# Substitutions in an antibody Fv modelled against a bacterial DUF433 domain-containing protein

The starting design is an antibody Fv that sits against a largely helical, acidic face of a bacterial DUF433 domain-containing protein.

Target: MTSIATVVHSNPDILGGAPVFVGTRVPVRALIDYLGGGQPLSEFLEDFPSVTREQAVAAHEQMISFFNFSAPKPCYTEEPRTTE

Starting design: VH: QVQLQQSDAELVKPGASVKISCKASGYTFTSNPMHWVKQKPEQGLEWIGYIYIAALIAKYNEKFKGKATLTADKSSSTAYMQLNSLTSEDSAVYFCKMERLDYWGQGTTLTVSS VL: DIVMTQSQKFMSTSLGNRVSVTCKASQNVNYRLAWFQQKPGQSPKTLIYSATSRASGVPDRFTGSGSGTDFTLTINNVQSEDLAEYFCQQYNSRPYTFGGGTKLEIK

The predicted pose of the binder on its target:
């Protein structure tokens, strides 16, 4: 897993500068929307196949670490019981 | 508060098409996929599909591919479901629902009379 | 497709009693199981998500339990406003599927 800067970037010519996954036009917001809605990571990856699992995990882990020290880390292969 | 307001009941002839709307008001319209659910009288619920409105990506239950088409208009905060080639089996109440599980539209009754 | 089975279509009870509505999945759905309440002429309302988490505004007398394939919605201290049909839904794998429903009646 790498730093957020190697998996996410902003470019004014892409979606008005919204953060996207490097090498794609997929906004990072889509990952937040899917996981926040209770959908598994696998459905996000199926719907946005240009994003790798490694990119999605790295971006999500960095956002949890950066903005909320107490947020639980999601399970990407088996989902443990969480409060959502 | 978030509200999902669906279009009025429809009475249509077999073979026609109908477009049902679901207008979201409030803060959360773009934050979750919008789901569509079918309920026939005295029967269970069937998941039709969802649309992720921010990216306009729609995914369907295989049973409804070719029957239903999901679209959205971000500027009006409105999702749409078009149903084609209507038969009496399509007579049902149709709900839109936000992925967040807390928000359902009021339902739109479709009657296909022959 | 994952089949969700609610084996009892009707249940009768008295005010103040405890009732349990069951739901069985044909395959493991982990914790991705929701419970809905639907009163006649109304939209479904979410009671439980992630098998055990109450939705906002849902009274504490509604509890969800189970994981994997066997799930239970328990209603403690049944009130008159709890007269409804109850559905489970799995959202672990597309297509998402619902149970056939259980109608709760008061005698």
């Amino acid at each position: 897993m790498t730093s957020i800067a190697t998996v996410v970037h902003s470019n004014p010519d892409i979606l008005g500068g919204a953060p996207v996954f490097v090498g794609t036009r997929v906004p990072v917001r889509a990952l937040i929307d899917y996981l926040g809605g209770g959908q598994p990571l696998s459905e996000f990856l199926e719907d946005f196949p240009s994003v790798t699992r490694e990119q999605a995990v790295a971006a999500h882990e960095q956002m949890i670490s950066f903005f909320n020290f107490s947020a639980p880390k999601p399970c990407y292969t088996e989902e443990p019981r969480t409060t959502e | 508060q978030v509200q999902l307001q669906q279009s009025d009941a429809e009475l249509v002839k077999p073979g026609a098409s109908v477009k049902i709307s679901c207008k979201a008001s409030g803060y959360t319209f773009t934050s979750n996929p919008m789901h569509w659910v079918k309920q026939k009288p005295e029967q269970g619920l069937e998941w039709i599909g969802y649309i992720y409105i921010a990216a306009l990506i729609a995914k369907y239950n295989e049973k409804f591919k070719g029957k239903a088409t999901l679209t959205a208009d971000k500027s009006s905060s409105t999702a749409y479901m078009q149903l084609n080639s209507l038969t009496s089996e399509d007579s049902a109440v149709y709900f839109c629902k936000m992925e967040r599980l807390d928000y359902w539209g009021q339902g739109t009754t479709l009657t296909v009379s022959s | 497709d994952i089949v969700m089975t609610q084996s009892q279509k009707f249940m009768s009870t008295s005010l103040g009693n405890r009732v349990s509505v069951t739901c069985k999945a044909s395959q493991n759905v982990n914790y991705r199981l929701a419970w809905f309440q639907q009163k006649p002429g109304q939209s479904p309302k979410t009671l439980i998500y992630s098998a055990t988490s109450r939705a906002s505004g849902v009274p504490d007398r509604f509890t969800g339990s189970g994981s994997g394939t066997d799930f239970t919605l328990t209603i403690n201290n049944v009130q008159s406003e709890d007269l409804a049909e109850y559905f489970c839904q799995q959202y672990n794998s597309r297509p998402y599927t619902f149970g056939g429903g259980t109608k709760l009646e008061i005698k």

Numbering is sequential along each chain rather than by antibody convention. All structures and effects on binding are computed predictions, not measurements.

In CDR-H2, heavy Tyr52 lies against target Ala30, Asp33, Tyr34 and Phe48 and hydrogen-bonds to Asp33. Heavy Ala55 and Ile57 also meet target Phe48, while heavy Tyr50 and Lys59 engage target Asp47. Light Arg94 and Tyr96 face the target's Glu43, Glu46 and Asp47 cluster, and light Arg32 reaches target Pro40 and Glu79. Each mutant is compared with the parent sequence, meaning the best design at that point.

## Light S93V

What light S93V produces is weaker predicted binding. Light Ser93, in CDR-L3, only grazes target Glu43, and the mutant cannot be placed reliably. So marginal a contact does not explain the loss.

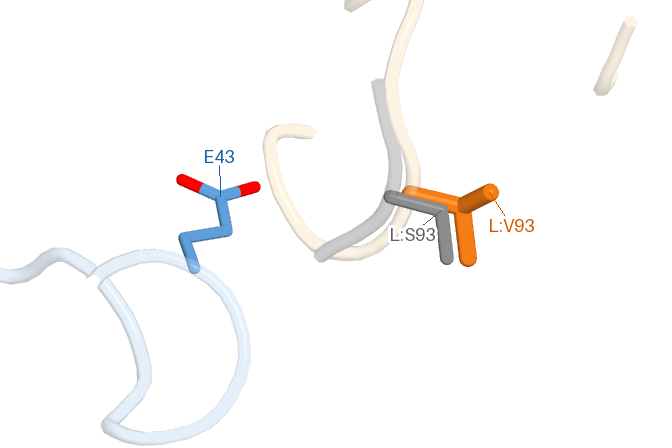
Light S93V overlaid on the parent pose near target Glu43, with the old side chain gray, the new one orange and target residues blue. These views use one predicted model apiece and draw its polar contacts as dashes; the text goes by what most predictions agree on, which may be fewer bonds.

## Light R32M

The modelled grip of the light R32M mutant loosens. Light Arg32, in CDR-L1, rests against target Pro40 and forms a salt bridge with Glu79. Methionine is long but uncharged, and the mutant's pose is uncertain, so the lost polar tip may matter.

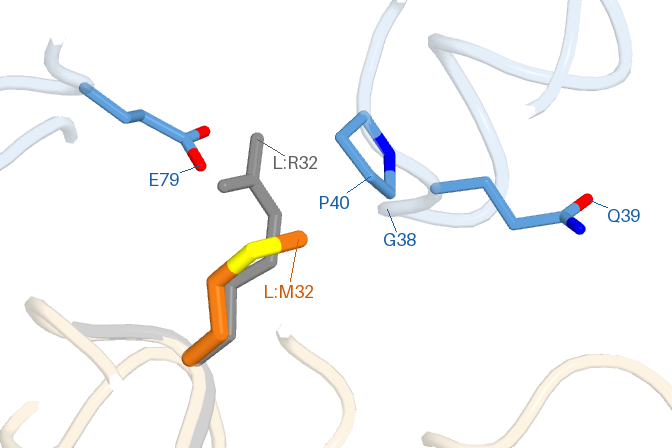
Light R32M overlaid on the parent pose near target Pro40 and Glu79.

## Heavy Y52E

Introduced into the parent sequence, heavy Y52E produces a predicted loss in binding. No dependable pose emerges. Glutamate removes the ring that lies against target Ala30, Tyr34 and Phe48, and would probably bring negative charge close to Asp33.

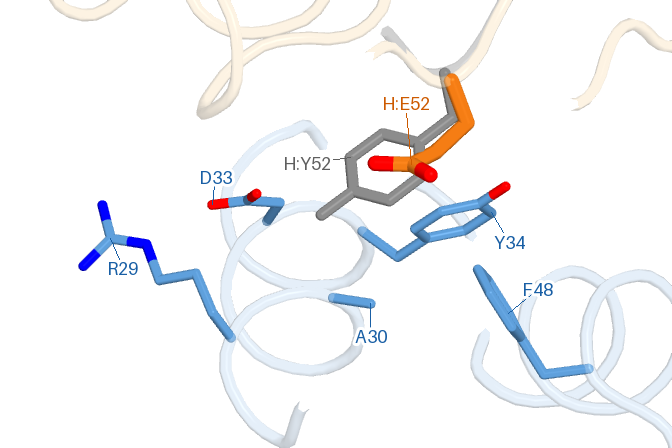
Heavy Y52E overlaid on the parent pose among target Ala30, Asp33, Tyr34 and Phe48.

## Heavy Y52L

The bottom line on heavy Y52L is poorer predicted binding. Leucine is hydrophobic, but lacks tyrosine's flat ring and cannot hydrogen-bond to target Asp33 through its side chain. The mutant's placement is unresolved, and hydrophobicity alone appears insufficient here.

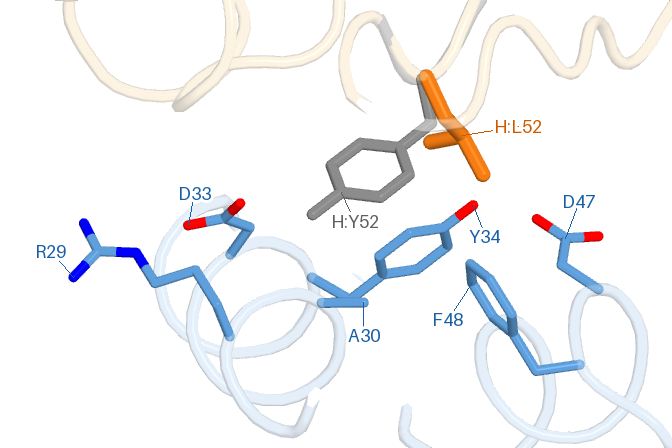
Heavy Y52L overlaid on the parent pose near target Asp33, Tyr34 and Phe48.

## Heavy Y52N and light S93Y

Together, heavy Y52N and light S93Y produce weaker computed binding. Asparagine can hydrogen-bond but offers little surface to target Tyr34 and Phe48, while the new light-chain tyrosine adds bulk near target Glu43. The pose is unreliable, and either substitution could be responsible.

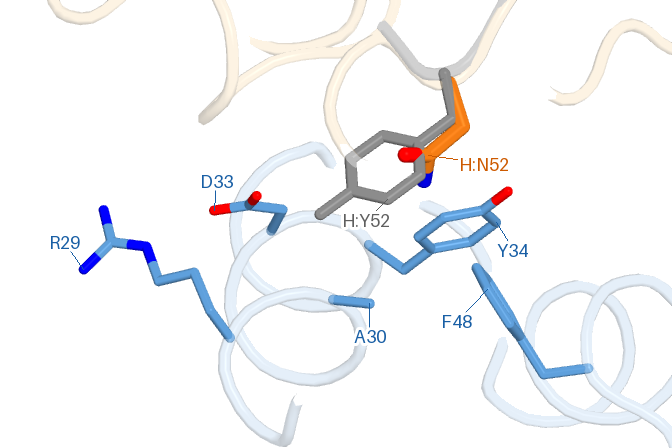
Heavy Y52N overlaid on the parent pose near target Asp33, Tyr34 and Phe48.

## Heavy Y50S and light Y96Q

With heavy Y50S and light Y96Q, the predicted grip loosens. In the parent sequence, heavy Tyr50 hydrogen-bonds to target Asp47, and light Tyr96 both leans on and hydrogen-bonds to target Glu43. The smaller polar replacements may not reproduce these contacts, but the mutant lacks a trustworthy pose and their effects are not separated.

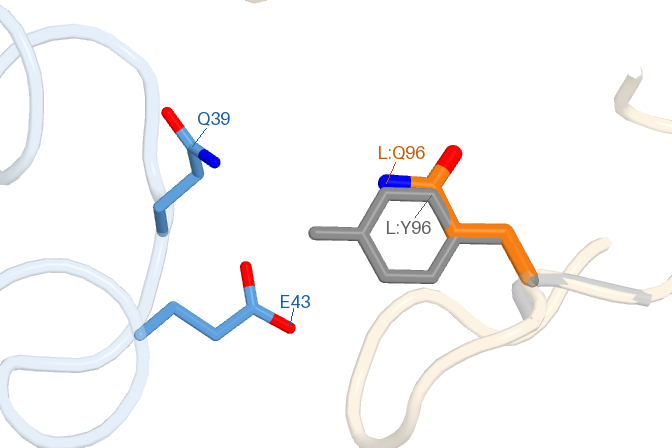
Light Y96Q overlaid on the parent pose near target Gln39 and Glu43.

## Heavy P33H and R100K

Introduced together, heavy P33H and R100K produce a predicted gain in binding. In CDR-H1, heavy Pro33 only brushes target Gln39, whereas histidine fits against both Tyr34 and Gln39. In CDR-H3, heavy Arg100 has no consistent contact, whereas lysine forms a salt bridge with target Asp33. Heavy Tyr50 also gains a hydrogen bond to target Glu43. Added ring contact and better-placed charge could each contribute, and both substitutions are carried forward.

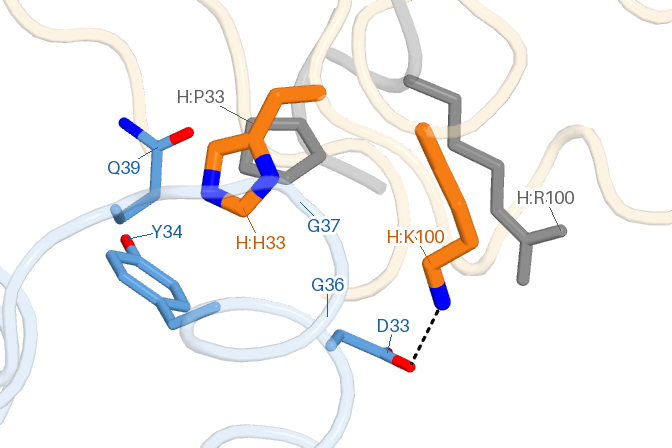
Heavy P33H and R100K near target Asp33, Tyr34 and Gln39.

## Heavy Y52K and light Y96N

The verdict on heavy Y52K with light Y96N is far poorer predicted binding. The pair removes the ring beside target Tyr34 and Phe48, along with light Tyr96's hydrogen bonds to target Gln39 and Glu43. Lysine could in principle pair with target Asp33, yet no credible pose results. Losing both tyrosines plausibly explains the size of the drop.

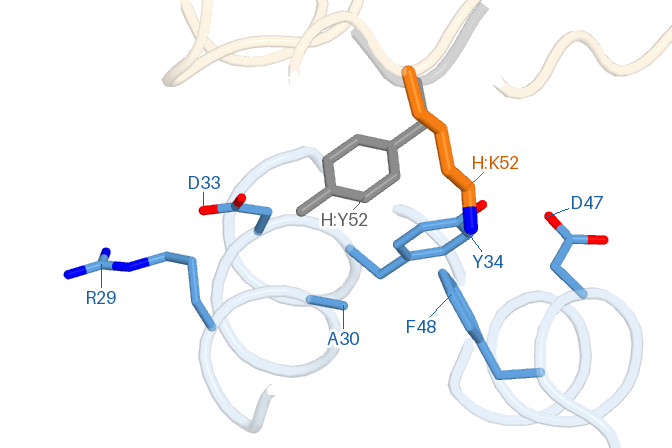
Heavy Y52K overlaid on the parent pose near target Asp33, Tyr34 and Phe48.

## Light R32Q and S50M

Light R32Q and S50M yield essentially unaltered predicted binding. Light Arg32 now touches target Pro40 without its earlier salt bridge, and glutamine instead hydrogen-bonds to the target's Gly38 backbone as the pose shifts. Neither residue at light position 50, in CDR-L2, contacts the target consistently. A positive charge at light position 32 thus seems dispensable in this background. The parent sequence is kept.

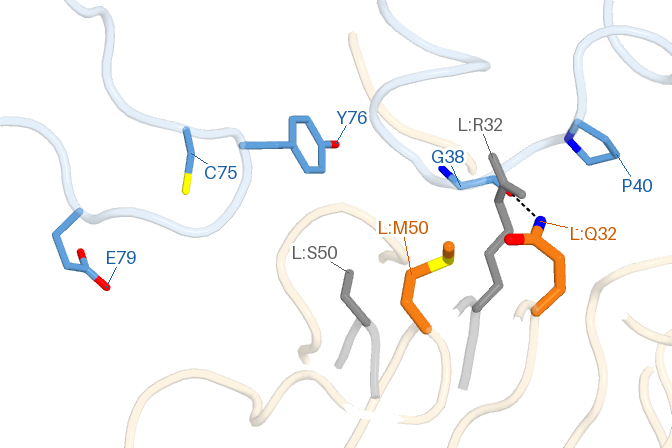
Light R32Q and S50M with target Gly38, Pro40 and Glu79.

## Heavy A54F

The modelled grip of the heavy A54F mutant tightens. Heavy Ala54, in CDR-H2, scarcely reaches target Asp33, whereas phenylalanine lies against target Pro27 and Arg29. Proline rings and arginine side chains both suit aromatic partners, so the gain probably comes from covering this surface. The mutant becomes the parent sequence.

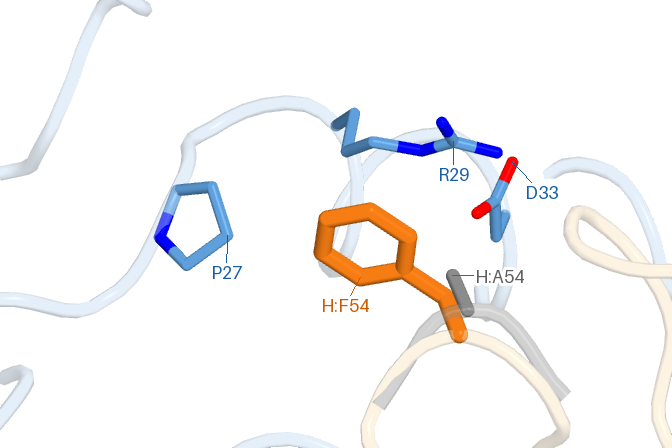
Heavy A54F near target Pro27, Arg29 and Asp33.

## Heavy S31D and F54E

Introduced into the parent sequence, heavy S31D and F54E produce a large predicted loss in binding. Heavy Ser31 lightly touches target Arg29 and Asp33, and heavy Phe54 covers target Pro27 and Arg29. The mutant has no reliable placement. Although either acid might pair with Arg29, the lost ring and added negative charge near Asp33 probably outweigh that.

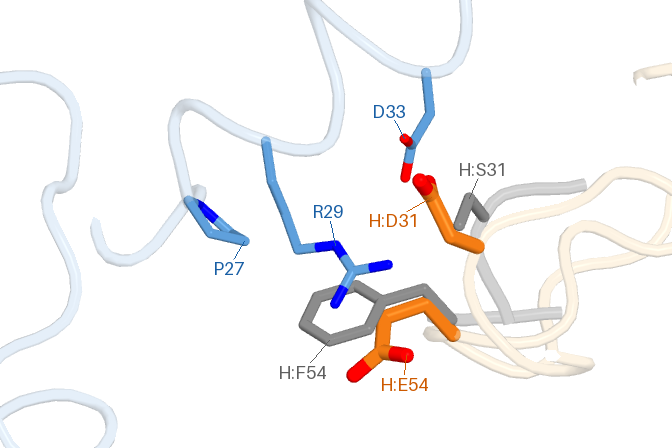
Heavy S31D and F54E overlaid on the parent pose near target Pro27, Arg29 and Asp33.

## Heavy A55L and light R32Y

The bottom line on heavy A55L with light R32Y is improved predicted binding. Leucine keeps alanine's contact with target Phe48 and extends to Pro27, plausibly covering more hydrophobic surface. Light Tyr32 retains the contact with target Pro40 but gives up the hydrogen bonds that arginine makes, in this parent, to the target's Gly38 and Cys75 backbone. Heavy Ser31 gains a hydrogen bond to target Arg29. Neither substitution can be credited alone, and both are carried forward.

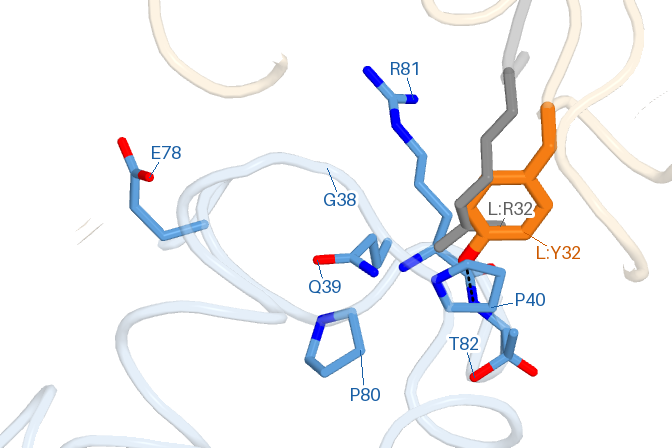
Light R32Y near target Gly38, Gln39 and Pro40.

## Light Y31N

What light Y31N produces is about the same predicted binding. Light Tyr31, in CDR-L1, touches target Arg81 in the starting design but has no persistent contact by now, and neither does asparagine. Heavy Tyr50 loses its hydrogen bond to target Glu43 without evident cost. The substitution is not retained.

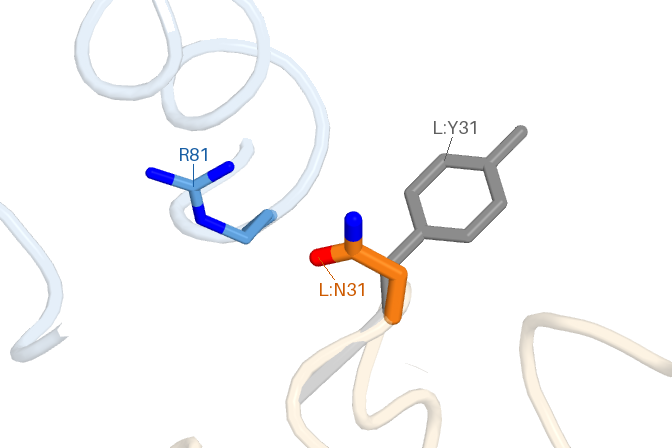
Light Y31N near target Arg81, with the parent overlaid on the mutant pose.

## Heavy S31D and light Y32R

With heavy S31D and light Y32R, the computed grip loosens. Heavy Asp31 replaces serine's hydrogen bond to target Arg29 with a salt bridge, but sits close to the like-charged target Asp33. Light Arg32 keeps the contact with target Pro40 and hydrogen-bonds to the Gly38 backbone, while heavy Lys100 loses contact with target Gly37. Repulsion may offset the new bonds, although the loss of light Tyr32 could also be responsible.

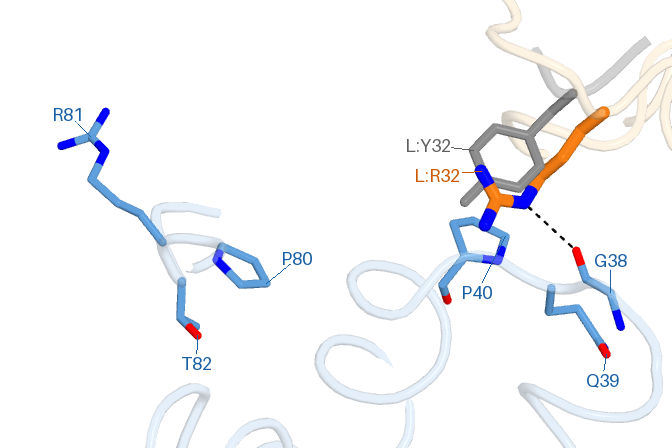
Light Y32R near target Gly38, Gln39 and Pro40.

## Light S53T

Introduced into the parent sequence, light S53T produces no appreciable change in predicted binding. Neither serine nor threonine at this CDR-L2 position holds a contact with the target, so the extra methyl group seems to matter little, although the pose shifts. The parent sequence stands.

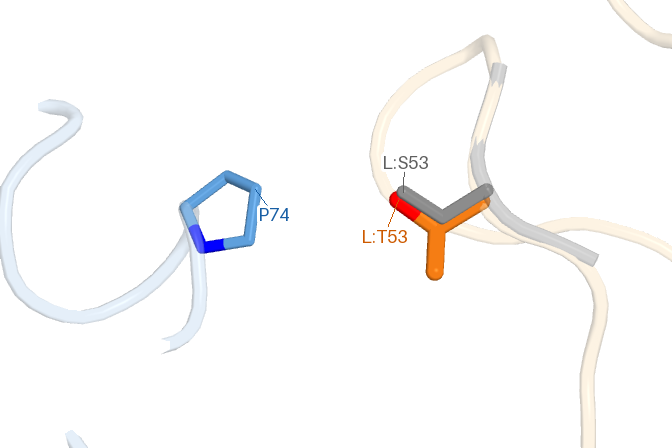
Light S53T near target Pro74, with the parent overlaid on the mutant pose.

## The final design

The best design carries heavy P33H, A54F, A55L and R100K with light R32Y. Its predicted binding is far better than that of the starting design, and its modelled interface is moderately confident.

Final design: VH: QVQLQQSDAELVKPGASVKISCKASGYTFTSNHMHWVKQKPEQGLEWIGYIYIFLLIAKYNEKFKGKATLTADKSSSTAYMQLNSLTSEDSAVYFCKMEKLDYWGQGTTLTVSS VL: DIVMTQSQKFMSTSLGNRVSVTCKASQNVNYYLAWFQQKPGQSPKTLIYSATSRASGVPDRFTGSGSGTDFTLTINNVQSEDLAEYFCQQYNSRPYTFGGGTKLEIK

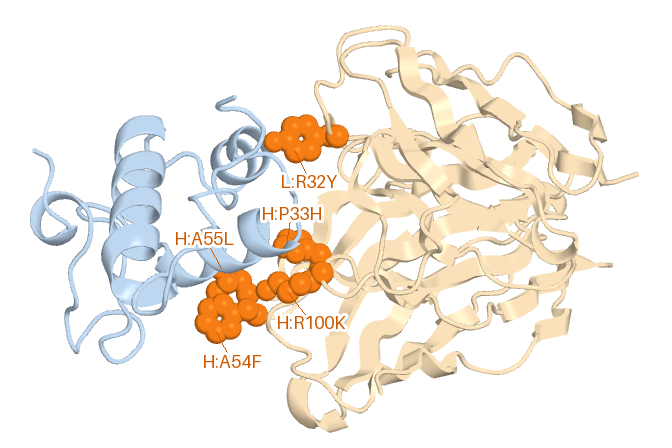
The final complex, with the target pale blue, the binder pale orange and side chains that differ from the start as orange spheres.

## What the predictions favor against this target

The predictions favor aromatic and hydrophobic side chains in CDR-H2. Heavy Tyr52 covers target Ala30, Tyr34 and Phe48 while hydrogen-bonding to Asp33, and every mutant replacing it fares worse. Heavy Phe54, the only gain traced to a single substitution, covers target Pro27 and Arg29. Heavy Leu55 and Ile57 complete the surface over target Phe48. Nearby, heavy His33 fits against target Tyr34 and Gln39, and light Tyr32 against Pro40, though each arrives with another substitution.

The target's acids are met by positive charges and tyrosine hydroxyls: heavy Lys100 at Asp33, heavy Lys59 at Asp47, light Arg94 at Glu46 and Asp47, and heavy Tyr50 and light Tyr96 around Glu43. Target Arg29 is served by the neutral hydrogen-bonding residues heavy Thr30 and Ser31.

The predictions disfavor removing the tyrosines at heavy 50 and 52 or light 96, and placing acids at heavy 31, 52 or 54, near target Asp33, although much of this evidence comes from double mutants. Methionine at light 32 and valine at light 93 are also disfavored. Substitutions tried at light 31, 50 and 53, which lack steady contacts, bring no predicted benefit.